# Mutating a nanobody against an EVE domain protein

The target is an EVE domain protein from Marine Group I: MAAKTKNHYILVGDRKTWNISLREHVWGFSEKTKGFWTNCQIGDLVAFYVTSPMKKIIGFGIIDQKFENDDLLWTDEKLQKSAIWKYRINLKILHVQNNWRKGISPPKEIILNQGRKKFLLLCFIL

The starting binder is a nanobody (VHH): EVQLVESGGGLVQAGGSLRLFCAASGFTVSTYPIAWLRQAPGKRREWVALIFPLGLAFYADSVKDRFTISRDNAKNTVSLQMNSLKPEDTAIYFCARFSGGNFDLWGQGTQVTVSS

This is the structural model for those sequences.
């Protein structure tokens, strides 16, 4: 049986977001990015991209749960006292680079697909 | 029908180099993440390198800057160039395909032995 092709994703966030997400093993999507959360599947591989100034992929893991949660977790949620990224996934972390500066610059195809959308808790297909 | 077959293992002196090959049949390697893993005697299997369909590659810290994973889409193969080999690189090396949340297809393994 030919396996259905799975999408694999790059999760895009800034340094503060990744510090929290790697500690808590959780990533989140907003109403605007709910489509990626709906489409991703348990078992998908994901890469971890830290935005400017770092601009590096620092690791990868597996989606091992999808859920909704209104608990405030990330810095912007706590500052605004509002759940922004309610559509969540648990991450089974397989590898994180000890020195993030030694991470990998993303392929050109991923950079072009990102455009000028700079925020936080994004997802792109790898 | 689908399979992975490793080759290129052998005995090499410390400081030397080897290139491993992983040939796939029954599926296209460029559509799946493909990894090299290794298992030394008495140790758990550990991943060594991983390459995504779009060419993004990752390495375990212990081999970074010494090993290079690459893919030849025309030959439907993945390879692992291993430079500056050390005795602790001695292991059986496996290639594996990632699908469905798991490494669902494995080769038989190829022995790499690095003598001091």

The site centres on target strands carrying His8, Leu45, Ala47, Ile57, Phe60 and Ile62, a largely hydrophobic surface bordered by loops. The nanobody meets it with its three binding loops (CDRs) and part of its framework. Numbering is sequential along each chain and follows no antibody scheme.

All structures and outcomes here are computed, and none has been measured. Each trial mutates the baseline, the best binder so far, and is compared with it.

## Trial 1: Phe52 to Tyr, Gly100 to Gln

Phe52 in CDR2 rests against target His8, Leu45 and Leu126, while Gly100 in CDR3 grazes target Lys6 and Gly43. What do added polar groups do?

Prediction: The modelled interface deteriorates, and the baseline stays. No reliable binding arrangement emerges, so contacts cannot explain the loss.

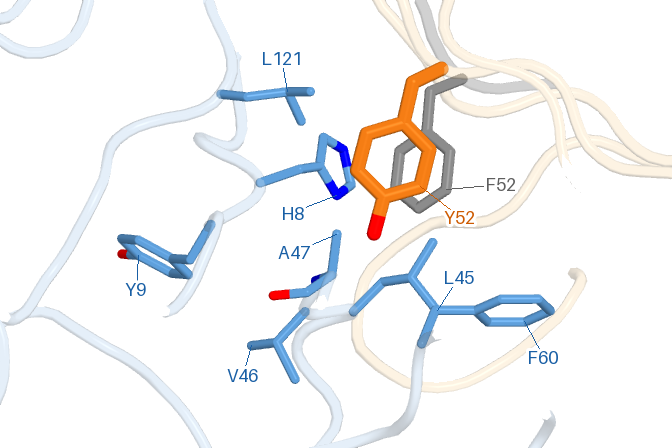
Phe52 to Tyr, with the old side chain gray, the new one orange, and target residues including His8, Leu45 and Phe60 blue. Throughout, dashed lines are the polar contacts of just the one model drawn; the text follows the consensus of the predictions, so the two can differ.

## Trial 2: Phe52 to Trp, Gly55 to Asn

Phe52 covers target His8, Leu45 and Leu126, and nearby Gly55 has no lasting contact. How do a larger ring and an amide fare?

Prediction: Predicted binding is stronger, and both mutations join the baseline. Trp52 spans target His8, Leu45, Val46, Ala47 and Phe60, while Asn55 brushes target Pro107 and Glu109. Broader hydrophobic coverage may explain the gain, though neither mutation is tested alone.

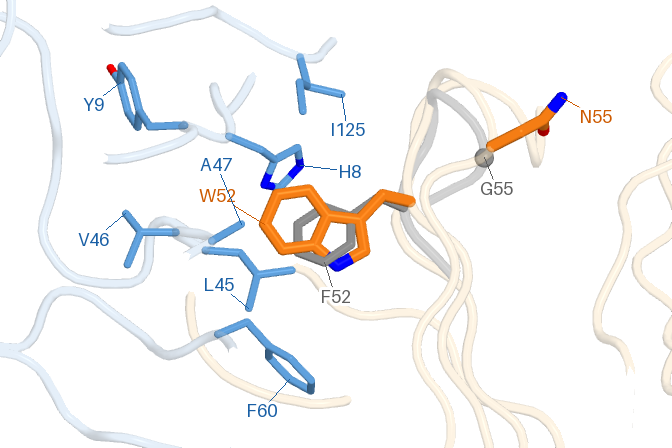
Phe52 to Trp and Gly55 to Asn, with target His8, Leu45, Val46, Ala47 and Phe60.

## Trial 3: Leu54 to Val

Leu54 in CDR2 leans on target Ile110. Does a shorter side chain matter?

Prediction: The mutation is predicted to be harmless, with no clear gain, and is not kept. Val54 touches target Ile110 and Leu126, while binder Trp52 loses target Phe60, possibly an even trade.

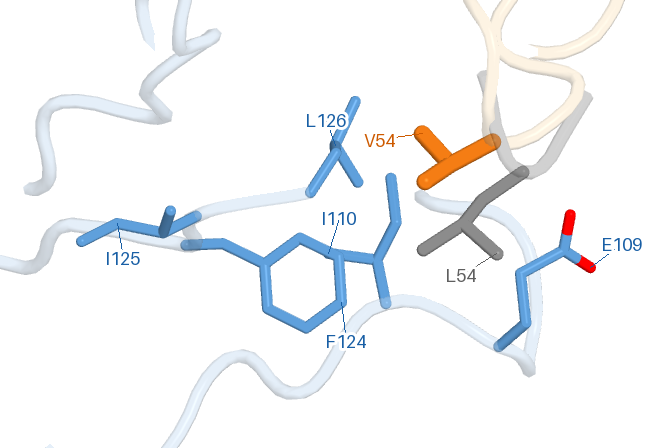
Leu54 to Val, with target Ile110 and Leu126.

## Trial 4: Leu56 to Tyr, Gly100 to Asp

Leu56 in CDR2 nestles among target Ile57, Ile104 and Pro107, and Gly100 skims target Lys6 and Gly43. What follows from a phenol ring and an acid?

Prediction: Predicted binding is much weaker, so neither is kept. The complex is too uncertain to read, but tyrosine may fit leucine's nonpolar niche poorly.

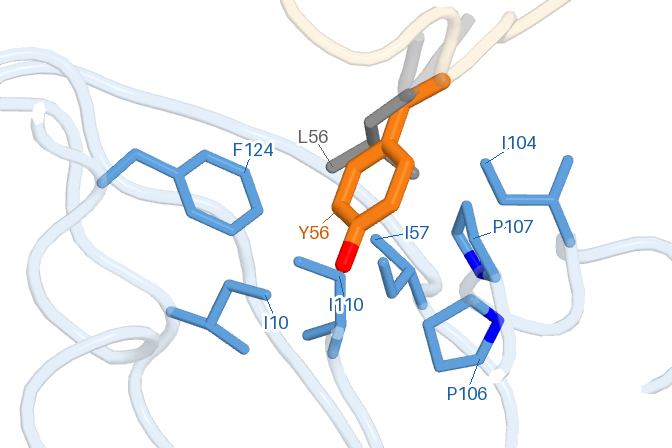
Leu56 to Tyr, with target Ile57, Ile104 and Pro107.

## Trial 5: Gly100 to Arg

Gly100 only just reaches target Lys6 and Gly43. What does a long, positive side chain do here?

Prediction: The mutation is expected to enhance affinity and enters the baseline. Arg100 hydrogen-bonds to target Gln41, probably because its length brings a donor within range of that loop.

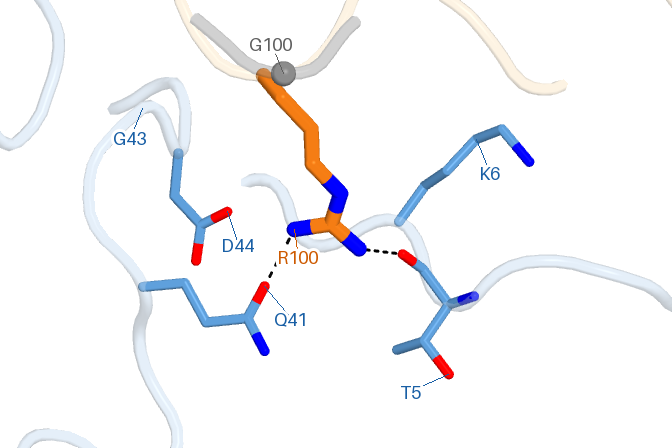
Gly100 to Arg, with target Lys6, Gln41 and Gly43.

## Trial 6: Trp52 to Met, Arg100 to His

Trp52 now covers target His8, Leu45, Val46, Ala47, Phe60 and Leu126, and Arg100 bonds to target Gln41. How do smaller residues compare?

Prediction: The modelled interface deteriorates sharply, and the baseline holds. Met52 retains only target Leu45, and His100 loses the bond to target Gln41. Lost coverage and reach probably outweigh a new hydrogen bond from binder Asp61 to target Asn98.

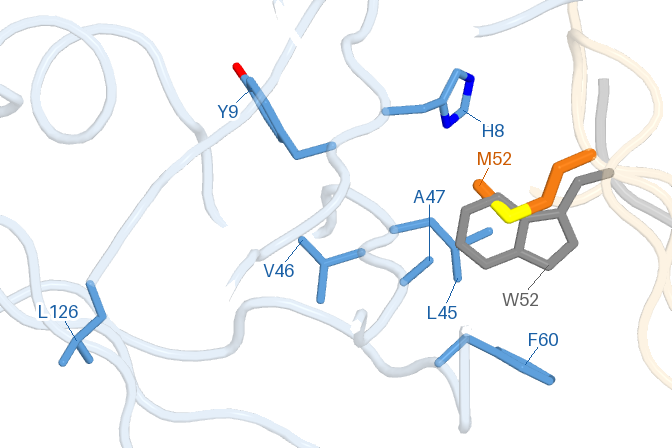
Trp52 to Met, with target His8, Leu45 and Phe60.

## Trial 7: Trp52 to Phe, Arg100 to His, Gly101 to Tyr

Trp52 lies across the target strands, Arg100 reaches target Gln41, and Gly101 shares a backbone hydrogen bond with target Gly43. What happens when aromatic bulk shifts toward CDR3?

Prediction: The set is predicted to be very harmful and is dropped. Tyr101 keeps the backbone bond, touches target Ile62 and bonds to target Asp64, while His100 bonds to the backbone of target Ile42. Phe52 holds only target Leu45 and Phe60, so the new contacts apparently cannot replace those surrendered.

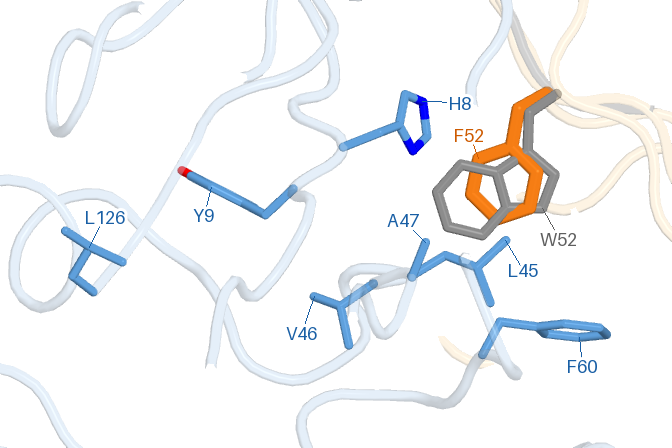
Trp52 to Phe, with target His8, Leu45 and Phe60.

## Trial 8: Leu54 to Glu, Leu56 to Asp, Phe58 to Asp

In CDR2, Leu54 meets target Glu109 and Ile110, while Leu56 and Phe58 together cover target Ile57, Gly59, Phe60, Ile104 and Pro107. How does this surface respond to acids?

Prediction: The mutations are expected to reduce affinity greatly and are discarded. The binder cannot be placed reliably. Burying carboxylates against nonpolar residues is probably costly, and target Glu109 may repel them.

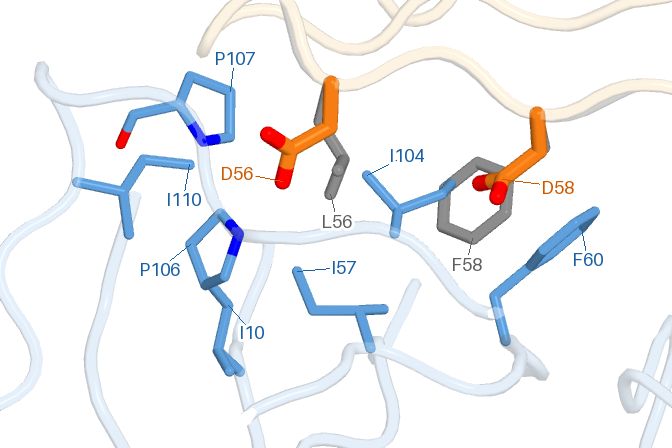
Phe58 to Asp and Leu56 to Asp, overlaid on the baseline's pose, with target Ile57, Phe60 and Ile104.

## Trial 9: Thr31 to Pro

Thr31 in CDR1 lightly touches target Lys6 and His8. What does a rigid residue do at this edge?

Prediction: Proline is predicted to weaken binding, so Thr31 stays. Pro31 grazes target Thr5 and His8, and binder Trp52 loses target Phe60, suggesting an indirect effect through loop shape.

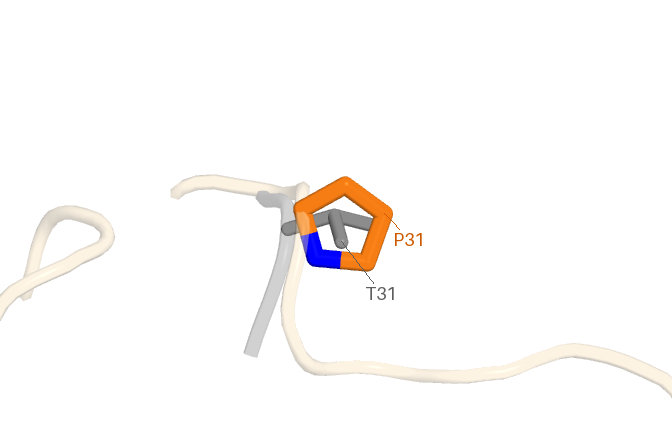
Thr31 to Pro, with no target residue near enough to draw.

## Trial 10: Leu56 to Phe, Phe58 to Leu

Both residues contact target Ile57 and Ile104, with Leu56 also on target Pro107 and Phe58 on target Gly59 and Phe60. Can they trade places?

Prediction: Predicted binding is far weaker, and the swap is rejected. Phe56 gains target Ala47, Ile110 and Phe124, but Leu58 loses target Gly59 and binder Trp52 loses target Phe60. Since composition is unchanged, shape seems to matter beyond hydrophobicity.

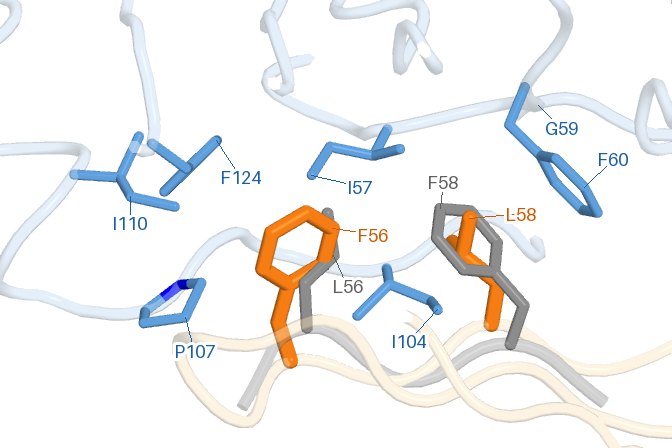
Leu56 to Phe and Phe58 to Leu, with target Ile57, Gly59, Phe60 and Phe124.

## Trial 11: Thr31 to Ser, Trp52 to Met, Pro53 to Thr

Thr31 brushes target Lys6 and His8, Trp52 spans the strands, and Pro53 in CDR2 sits against target His8. What does more flexibility bring?

Prediction: The modelled interface deteriorates greatly, leaving the baseline in place. Ser31 stays peripheral, Met52 keeps only target His8 and Leu45, and Thr53 makes glancing contacts. Thinner CDR2 packing is a likely cause.

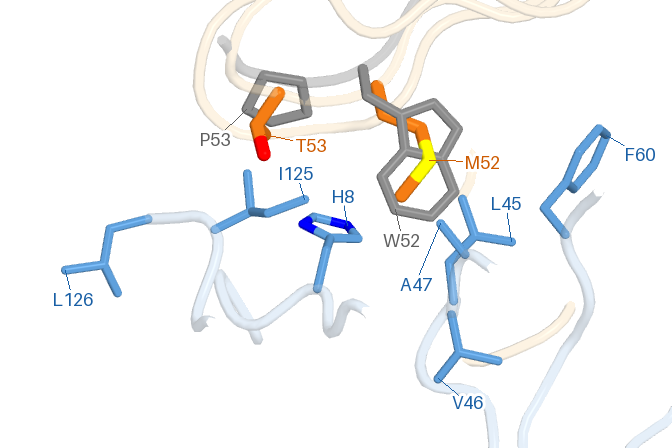
Trp52 to Met and Pro53 to Thr, with target His8, Leu45 and Phe60.

## Trial 12: Leu54 to Gln, Ala57 to Arg, Phe98 to Arg

Leu54 contacts target Glu109 and Ile110, Ala57 in CDR2 skims target Ile104, and Phe98 in CDR3 covers target Leu45 and Ile62. How do polar replacements fare?

Prediction: The modelled interface improves, and all three are carried forward. Gln54 keeps target Ile110 and hydrogen-bonds to target His8, while Arg57 remains marginal. Arg98 touches target Leu45, bonds to the backbone of target Gly43, and uses its own backbone to bond to target Asn7. These bonds may offset binder Trp52 losing target Leu45 and Phe60.

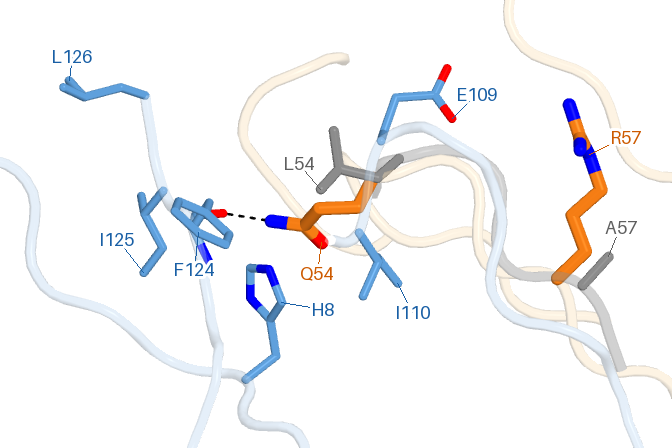
Leu54 to Gln and Ala57 to Arg, with target His8, Glu109 and Ile110.

## Trial 13: Gln54 to Leu, Arg98 to Phe

Gln54 bonds to target His8, and Arg98 to target Asn7 and Gly43. What if both revert while binder Arg57 stays?

Prediction: The reversal is predicted to be harmful and is not adopted. The earlier hydrophobic contacts return, but those hydrogen bonds vanish. Arg57 alone therefore seems insufficient to explain the preceding gain.

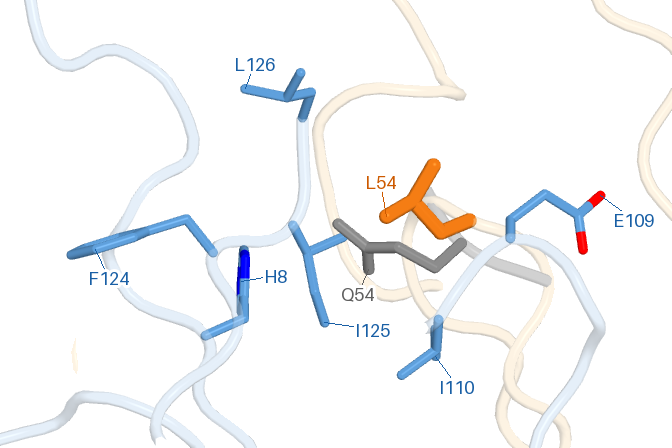
Gln54 to Leu, with target His8, Glu109 and Ile110.

## Trial 14: Pro53 to Thr, Ser99 to Pro

Pro53 rests on target His8, and Ser99 grazes target Asn7. What comes of removing a proline from CDR2 and adding one to CDR3?

Prediction: The pair is predicted to weaken binding substantially, so the baseline stands. Thr53 scarcely reaches target His8, binder Gln54 loses its bond there, and Pro99 brushes target Lys6. Either mutation could distort its loop.

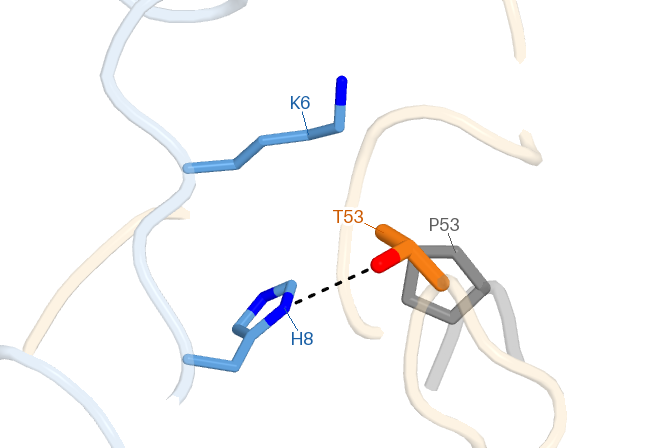
Pro53 to Thr, with target Lys6 and His8.

## Trial 15: Pro53 to Ser, Asn55 to Gly, Leu56 to Ile

Pro53 touches target His8, Asn55 now hydrogen-bonds to target Glu109, and Leu56 meets target Ile57, Ile104, Pro107 and Ile110. How does this remodelled CDR2 compare?

Prediction: Predicted binding is much weaker, and nothing is kept. Ser53 bonds to target His8, but binder Gln54 no longer does. Gly55 loses target Glu109 and Ile56 retains only target Ile57 and Pro107, suggesting a looser fit.

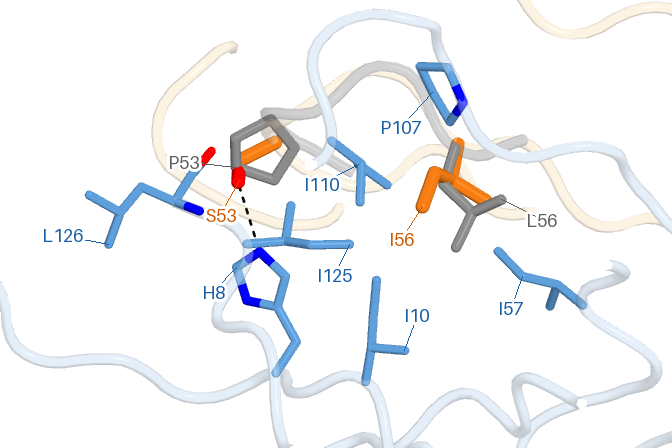
Leu56 to Ile and Pro53 to Ser, with target His8, Ile57 and Pro107.

## Trial 16: Thr31 to Asp, Pro53 to Ser, Asn55 to Ser

Thr31 now hydrogen-bonds to target Lys4, while Pro53 meets target His8 and Asn55 bonds to target Glu109. What do an acid and two serines offer?

Prediction: They are expected to reduce affinity markedly and are set aside. Asp31 forms a salt bridge with target Lys4, but both serines make only faint contact, and binder Gln54 loses target His8 and Ile110. The bridge apparently cannot compensate for a disturbed CDR2.

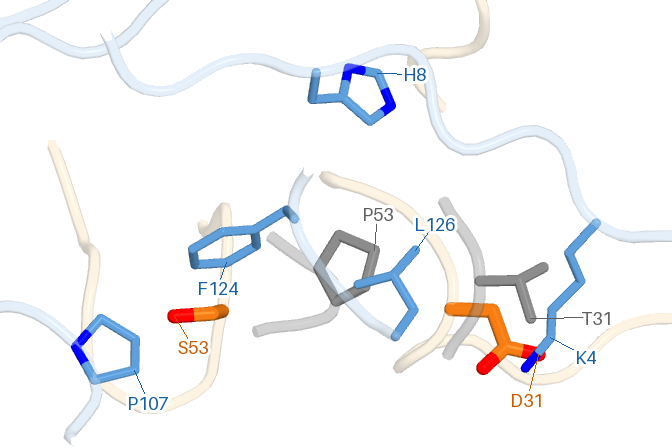
Thr31 to Asp and Pro53 to Ser, with target Lys4, His8 and Pro107.

## Trial 17: Pro33 to Thr, Arg98 to Phe

Pro33 in CDR1 lies against target His8 and Leu45, and Arg98 engages target Asn7, Gly43 and Leu45. What if CDR1 gains a hydroxyl while CDR3 regains its ring?

Prediction: The pair is predicted to strengthen binding and is kept. Thr33 touches target Leu45 and replaces binder Gln54 as the hydrogen-bond partner of target His8. Phe98 covers target Leu45 and Ile62, and binder Trp52 regains target Leu45 and Phe60. The combination may restore hydrophobic packing while satisfying the histidine, which the return of Phe98 in trial 13 does not achieve.

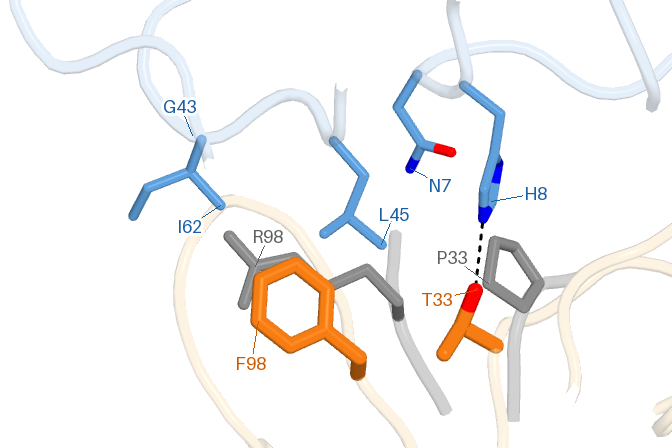
Arg98 to Phe and Pro33 to Thr, with target His8, Leu45 and Ile62.

## The resulting design

The best design overall comes from trial 17: EVQLVESGGGLVQAGGSLRLFCAASGFTVSTYTIAWLRQAPGKRREWVALIWPQNLRFYADSVKDRFTISRDNAKNTVSLQMNSLKPEDTAIYFCARFSRGNFDLWGQGTQVTVSS

It differs from the start at Thr33, Trp52, Gln54, Asn55, Arg57 and Arg100. Its predicted binding is far stronger, and its interface is modelled with confidence.

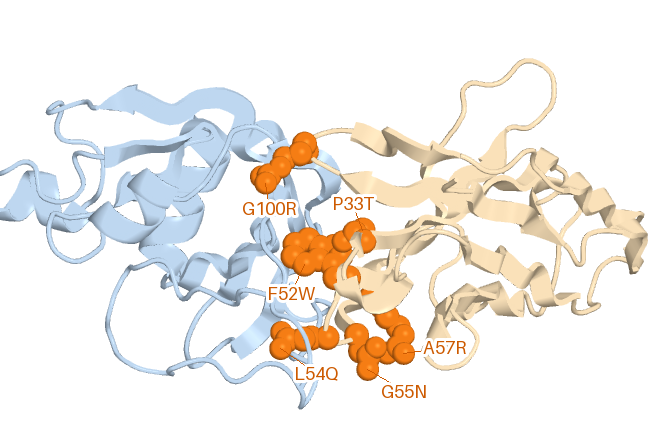
The whole final complex, with the target pale blue, the binder pale orange, and side chains that differ from the start as orange spheres.

## What this target wants from a binder

The predictions favor a closely fitted hydrophobic centre: a broad aromatic ring at binder position 52, proline at 53, leucine at 56 and phenylalanine at 58. Framework Trp47 and Leu50 add cover over target Phe60, and binder Phe98 suits target Leu45 and Ile62 when accompanied by Thr33.

Around that centre, they favor hydrogen-bonding side chains: binder Thr33 for target His8, Asn55 for target Glu109 and Arg100 for target Gln41. Of the retained mutations, only Arg100 shows its predicted benefit in isolation.

They disfavor variants that shrink Trp52, replace Pro53, exchange Leu56 and Phe58, put acids against the hydrophobic surface or place proline at 31. Most of these warnings come from combined mutations, so each residue's share remains uncertain.